Mutations at the interface of a nanobody and its target

The starting design was a 113-residue nanobody that sat with all three CDR loops and part of its framework against the target, a phosphomevalonate dehydratase small subunit-like domain-containing protein from Actinomycetota. All structures and binding effects here were predicted by a model, and none was an experimental finding.

Target sequence: MTIDVRPLTPGTATGAPLRLDESLSFWGGFDATTGAIIDVHHPQRGETLTGRVLLMPAGRGSSSGSALLAEALRLGTAPAAIVLGRVDEIIALGAVVGEELYGVGCPVVSVEGELPSVGGFSAAVVRSDPDAGRGELELREG

Starting nanobody: QVQLQESGGGLVQPGGSLRLSCAASGTSKIILRMGWYRQAPGKERELVASITFGGYPKYAESVEGRFTISRDNVKNTLYLQMNSLKPEDTAMYYCRDIIYNSWGQGTQVTVSS

Folding the sequences together gives this model.
Amino acid sequence: MTIDVRPLTPGTATGAPLRLDESLSFWGGFDATTGAIIDVHHPQRGETLTGRVLLMPAGRGSSSGSALLAEALRLGTAPAAIVLGRVDEIIALGAVVGEELYGVGCPVVSVEGELPSVGGFSAAVVRSDPDAGRGELELREG
Amino acid sequence: QVQLQESGGGLVQPGGSLRLSCAASGTSKIILRMGWYRQAPGKERELVASITFGGYPKYAESVEGRFTISRDNVKNTLYLQMNSLKPEDTAMYYCRDIIYNSWGQGTQVTVSS
Repeated sequence: MTIDVRPLTPGTATGAPLRLDESLSFWGGFDATTGAIIDVHHPQRGETLTGRVLLMPAGRGSSSGSALLAEALRLGTAPAAIVLGRVDEIIALGAVVGEELYGVGCPVVSVEGELPSVGGFSAAVVRSDPDAGRGELELREG
Repeated sequence: QVQLQESGGGLVQPGGSLRLSCAASGTSKIILRMGWYRQAPGKERELVASITFGGYPKYAESVEGRFTISRDNVKNTLYLQMNSLKPEDTAMYYCRDIIYNSWGQGTQVTVSS
């Protein structure tokens, strides 16, 4: 299944999809050293984001979240890519900073509608070229 | 809803220089990525240069070394310094907020002897 998406940061990445039921703050809700959700109130607490294609409705609006995403990129614990339910400039800025300071890319995209269900799919591929205005999320069956 | 207004185009001889400006207004959000695009008669619109909020530029191969993109995040203004202009640089030049796909109306650059 392939969906057109809005490209926010460039790159191509593949990983097992992880769809969050609730938005996550990278500030306070995520441990950059382990790659895990640590927010005790999050329904998916303990899930690991590292190397996943993360799908979530949006980030939770803390300006510090961009720094924590950039740090996770530096440490190698960040998602492989991020698919947002709506544009989130703070999350996208974290990916920009991570690539520009540390050379580690994280393509960030947003859907124009509802986030897709990921049940029945074993892999996701994100392709994002903001300058060309092209973005694609491919979900692959296992 | 960003509004983009280009200026600085004109008629110039080959080898000359021009500086384009693009004023962005109507938004309080950061503009993550901006770019200059151009369209010559009978051709498709093409990327000339883009730049991130952090100031990291990309250039089309045809303009690298001759053009410099920059931005002022305080004034929300994008610039394109065009040096060593050639007749093939003749085009309408457009400013773009790349993430939201918002375009200015364009400014004409004509390089002719």

Numbering ran sequentially along each chain, with no antibody scheme. In the binder's CDR1, Ile30 and Leu32 lay on the target helix bearing Glu89 and Leu93, while CDR2 reached along it to Glu100. CDR3 met a target strand at Arg6 and Leu8, and binder Arg33, Tyr37, Leu47, Ser50, Arg96 and Ile98 gathered around target Asp131. Each variant was built on the best design so far, the template, and compared with it.

1. Y100R replaced a CDR3 tyrosine that hydrogen-bonded to target Glu89. By prediction, it left the binder holding the target far less tightly. The model could not place the variant reliably, so no new contacts could be read. Arginine might have seemed a natural partner for glutamate, but the site apparently preferred the shape of the ring and the placement of its hydroxyl.

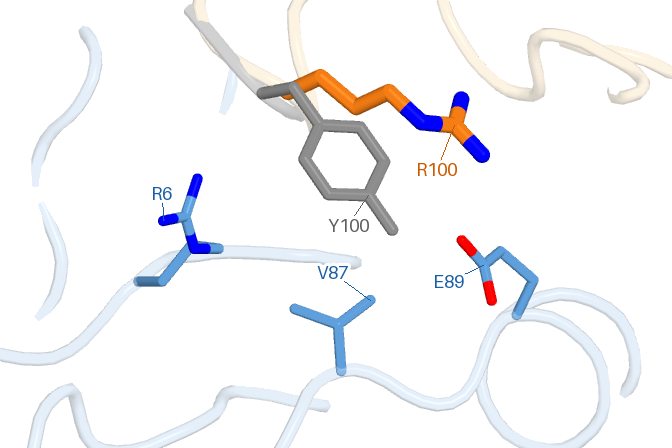
Y100R laid onto the template's pose near target Arg6, Val87 and Glu89, with the old side chain gray, the new one orange and target residues blue. The close-ups each come from a single predicted structure, whose polar contacts are dashed; some don't hold up in repeat predictions, and the text doesn't count them.

2. L32D put aspartate in CDR1, where leucine had rested against target Glu89, Ala92 and Leu93. After this mutation, the binder showed a large loss in computed affinity, and no dependable pose emerged. A negative charge was probably costly against nonpolar side chains and next to a glutamate.

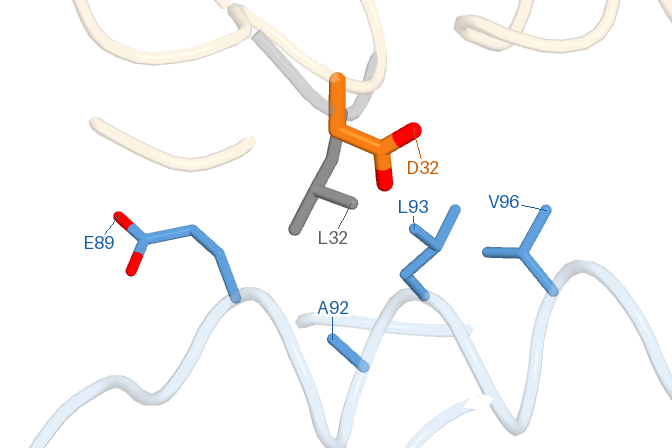
L32D laid onto the template's pose, with target Glu89, Ala92, Leu93 and Val96.

3. I30A trimmed a nearby CDR1 isoleucine that touched target Glu89 and Leu93. Grafting it onto the template greatly loosened the predicted grip and left the binding geometry uncertain. Alanine may have been too small to cover the helix or to support the shape of its own loop.

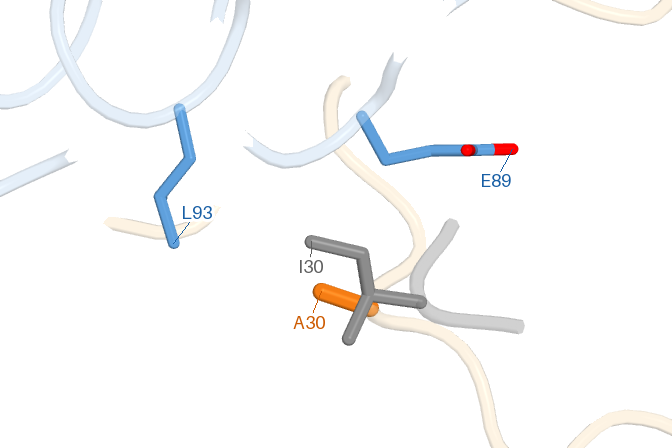
I30A beside target Glu89 and Leu93.

4. Y56A removed a CDR2 aromatic ring that leaned on target Glu100. For this mutation, the model expected binding to rise, and the variant became the template. Ala56 still met target Glu100, so the contact did not require a ring. Perhaps the tyrosine had crowded the glutamate or screened its charge from water.

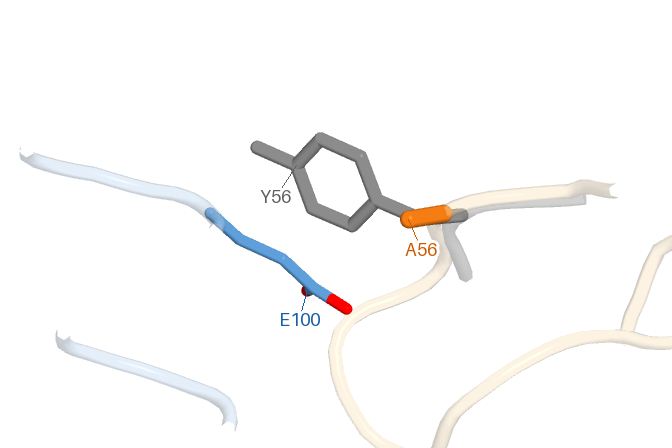
Y56A beside target Glu100.

5. Y100R returned on the template carrying Y56A, again removing the tyrosine that hydrogen-bonded to target Glu89. The variant was predicted to bind far less tightly, and its position on the target was unresolved. The change in CDR2 had apparently done nothing to make a flexible, positive side chain suit this spot.

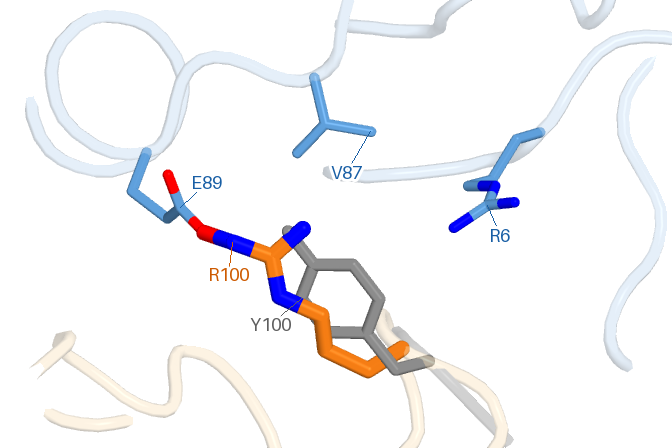
Y100R with target Arg6, Val87 and Glu89.

6. I99Y changed a CDR3 isoleucine whose backbone hydrogen-bonded to target Arg6 and which nestled against target Leu8. Afterward, modelled affinity fell far below the template's. With no trustworthy pose, the reason could only be inferred: a long ring with a polar tip may have fitted poorly where a compact hydrophobic group had been.

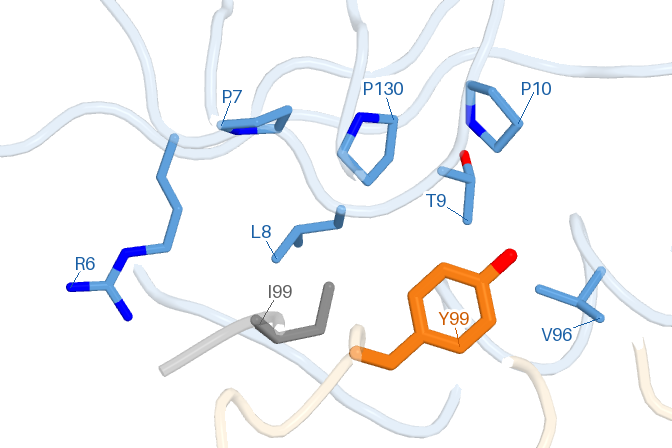
I99Y with target Arg6 through Pro10, Val96 and Pro130.

7. L32T put a small, polar threonine in place of the CDR1 leucine lying on target Glu89, Ala92 and Leu93. Adding it loosened the predicted grip. Thr32 hydrogen-bonded to target Glu89 through both backbone and side chain, while binder Tyr100 lost its bond to that glutamate and touched target Val87. Binder Arg96 gained a hydrogen bond to the backbone of target Pro130, and binder Ile98 left target Asp131. The new bonds seemingly could not repay the lost hydrophobic packing, a reading that also fitted L32D.

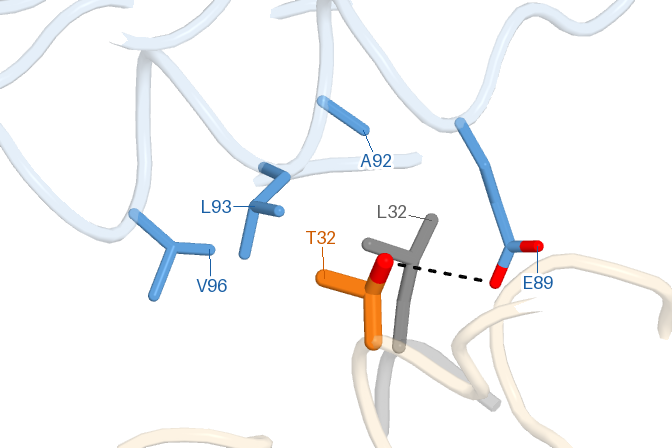
L32T with target Glu89, Ala92, Leu93 and Val96.

8. F53I exchanged the CDR2 phenylalanine resting on target Leu93 for isoleucine. The model expected binding to strengthen, and F53I joined Y56A in the template. Ile53 only grazed target Leu93 and Val96; meanwhile, binder Tyr100 gained contact with target Val87, and binder Leu32 lost contact with target Ala92. The smaller side chain may have let the nanobody settle better, though the contacts gave no clear explanation.

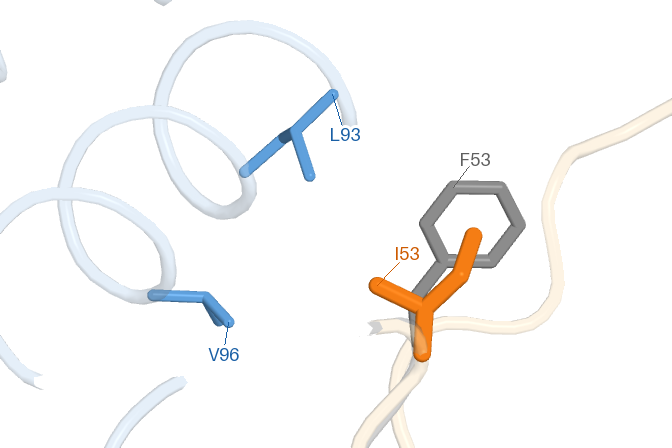
F53I beside target Leu93 and Val96.

9. I99Y was tried on this updated template, where the isoleucine still held target Arg6 through its backbone and lay against target Leu8. The prediction was for much weaker binding, with no settled pose. Seeing this on two templates suggested that the difficulty was local to the tyrosine.

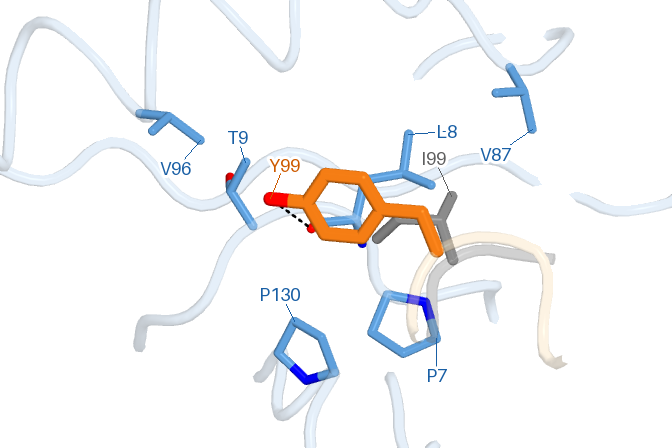
I99Y with target Pro7, Leu8, Thr9, Val87, Val96 and Pro130.

10. M34W enlarged a CDR1 methionine that had no lasting contact with the target. After the mutation, computed affinity dropped sharply. Trp34 made no stable contact either, and binder Ile30 came away from target Glu89. This position usually points into a nanobody's core, so the bulky ring may have distorted the loop from beneath.

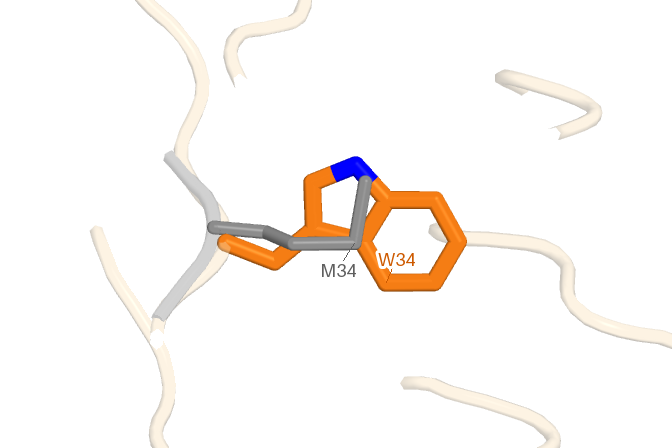
M34W, with no target residue close enough to be drawn.

11. K29R swapped one positive residue for another in CDR1, where the template's lysine formed a salt bridge with target Glu89. Grafting it in left the predicted grip about the same, and the template kept its lysine. Arg29 merely brushed the glutamate, suggesting that the salt bridge had contributed little.

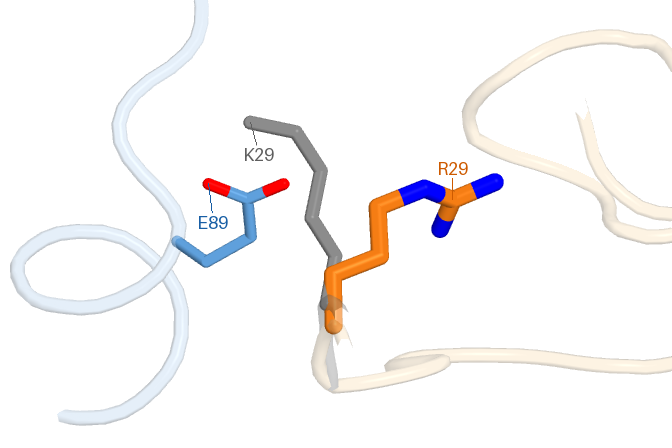
K29R beside target Glu89.

12. P57T replaced a CDR2 proline that made no consistent contact with the target. Here the model expected binding to fall. Thr57 did not engage the target either, while binder Tyr100 gained packing against target Glu89 and binder Ile30 lost it. Proline restricts the backbone, so it may have been holding CDR2 in a useful shape.

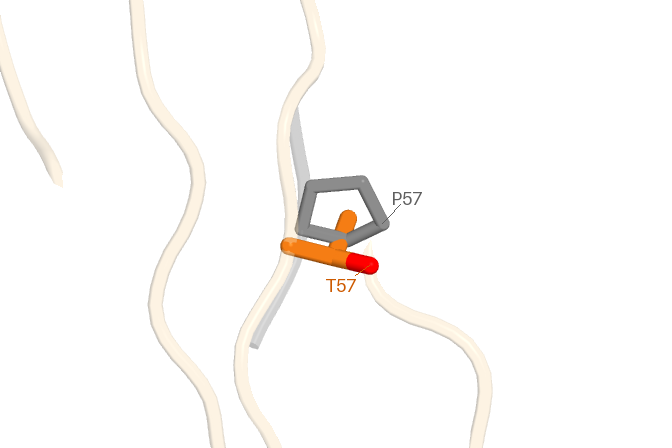
P57T, with no target residue near enough to appear.

13. I99F put phenylalanine in place of the CDR3 isoleucine that met target Arg6 and Leu8. By prediction, this left the binder holding less tightly. Phe99 kept both interactions and also reached target Val87, Glu89 and Ala92. However, binder Tyr100 shifted its packing from target Val87 to Glu89, and binder Ile30 lost touch with that glutamate. The ring seemed to win its contacts at its neighbours' expense.

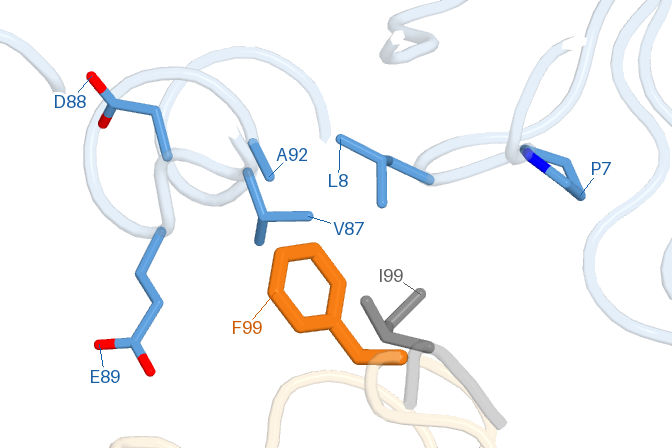
I99F with target Pro7, Leu8, Val87, Asp88, Glu89 and Ala92.

14. G54A added a methyl group to a CDR2 glycine that just skimmed target Glu100. Afterward, modelled affinity was roughly level with the template's, and the mutation was not kept. Ala54 pressed against the glutamate, but binder Thr52 lost its hydrogen bond and packing there, and binder Ala56 lost its contact too. The gain and losses plausibly cancelled.

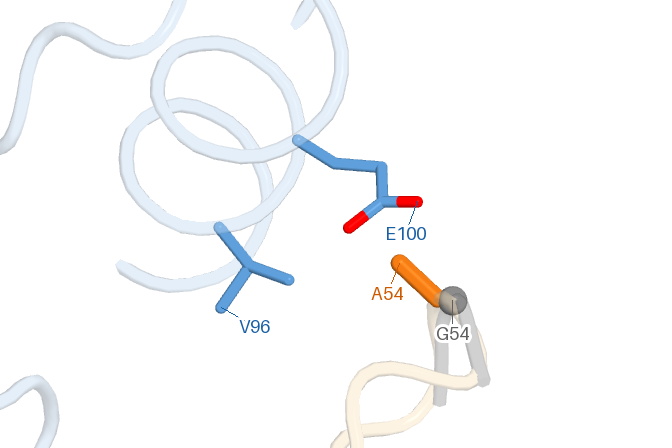
G54A beside target Val96 and Glu100.

15. I99G stripped the side chain from the CDR3 residue that lay on target Leu8 and bonded through its backbone to target Arg6. Placing it in the template severely loosened the predicted grip, and no reliable arrangement was found. Glycine probably both sacrificed the hydrophobic contact and made the backbone too mobile.

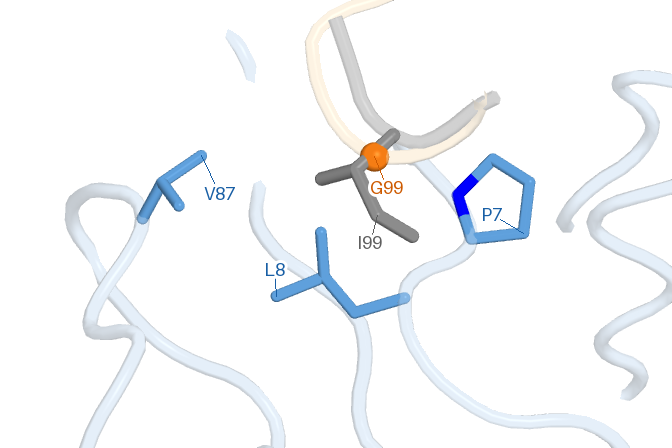
I99G with target Pro7, Leu8 and Val87.

16. R96K substituted lysine for a CDR3 arginine that hydrogen-bonded to the backbone of target Asp131. For this mutation, the model expected binding to rise, and it was carried forward. Lys96 had no persistent contact with the target, and binder Ile30 lost its packing on target Glu89, so the contacts did not explain the gain. Possibly the slimmer lysine eased crowding while preserving the charge.

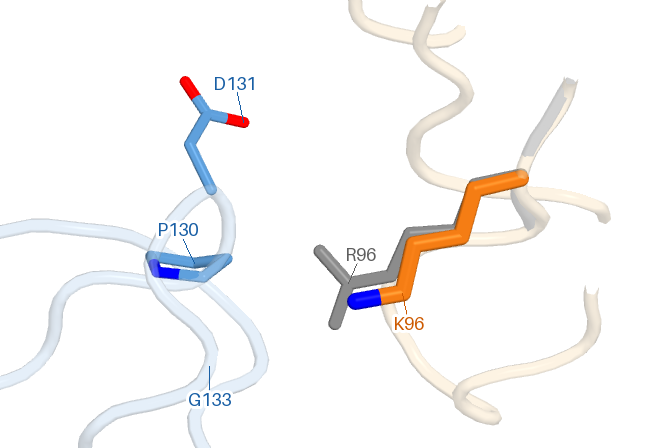
R96K with target Pro130, Asp131 and Gly133.

The best design overall was Y56A/F53I/R96K. It was predicted to bind far better than the starting nanobody, and its interface was modelled with confidence.

Final nanobody: QVQLQESGGGLVQPGGSLRLSCAASGTSKIILRMGWYRQAPGKERELVASITIGGAPKYAESVEGRFTISRDNVKNTLYLQMNSLKPEDTAMYYCKDIIYNSWGQGTQVTVSS

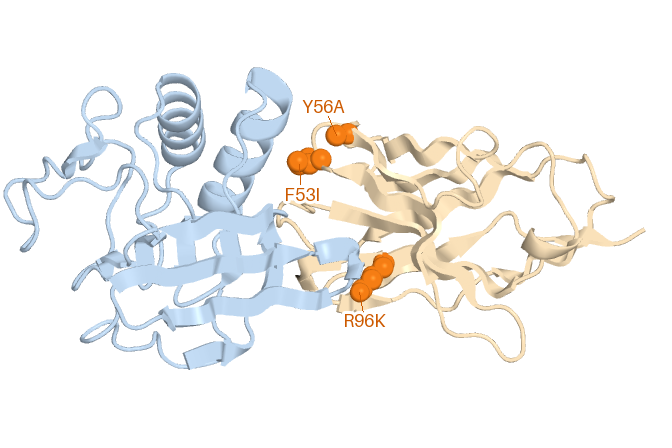
The final complex, with the target pale blue, the binder pale orange and the Y56A/F53I/R96K side chains as orange spheres.

So what did this target want from a binder? The predictions favored a design that surrounded target Asp131 with salt bridges from Arg33 and Lys58, hydrogen bonds from Tyr37 and Ser50, and packing from Leu47 and Ile98. Binder Thr52 supplied a hydrogen bond to target Glu100. None of these binder positions was mutated, so their individual worth remained untested.

Among the binder positions that were varied, the predictions favored hydrophobic Leu32 against target Leu93, branched, aliphatic Ile99 on target Leu8, and Tyr100 with packing on target Val87 and a hydrogen bond to target Glu89. They also favored keeping binder Ile30, Met34 and Pro57, perhaps for loop shape, and preferred the smaller Ile53, Ala56 and Lys96 to the original residues.

The changes to avoid in the binder, by prediction, were aspartate or threonine at 32, an aromatic ring or glycine at 99, arginine at 100, alanine at 30, tryptophan at 34 and threonine at 57. Extra contacts alone did not raise predicted affinity; the gains came from lighter side chains around anchors that stayed in place.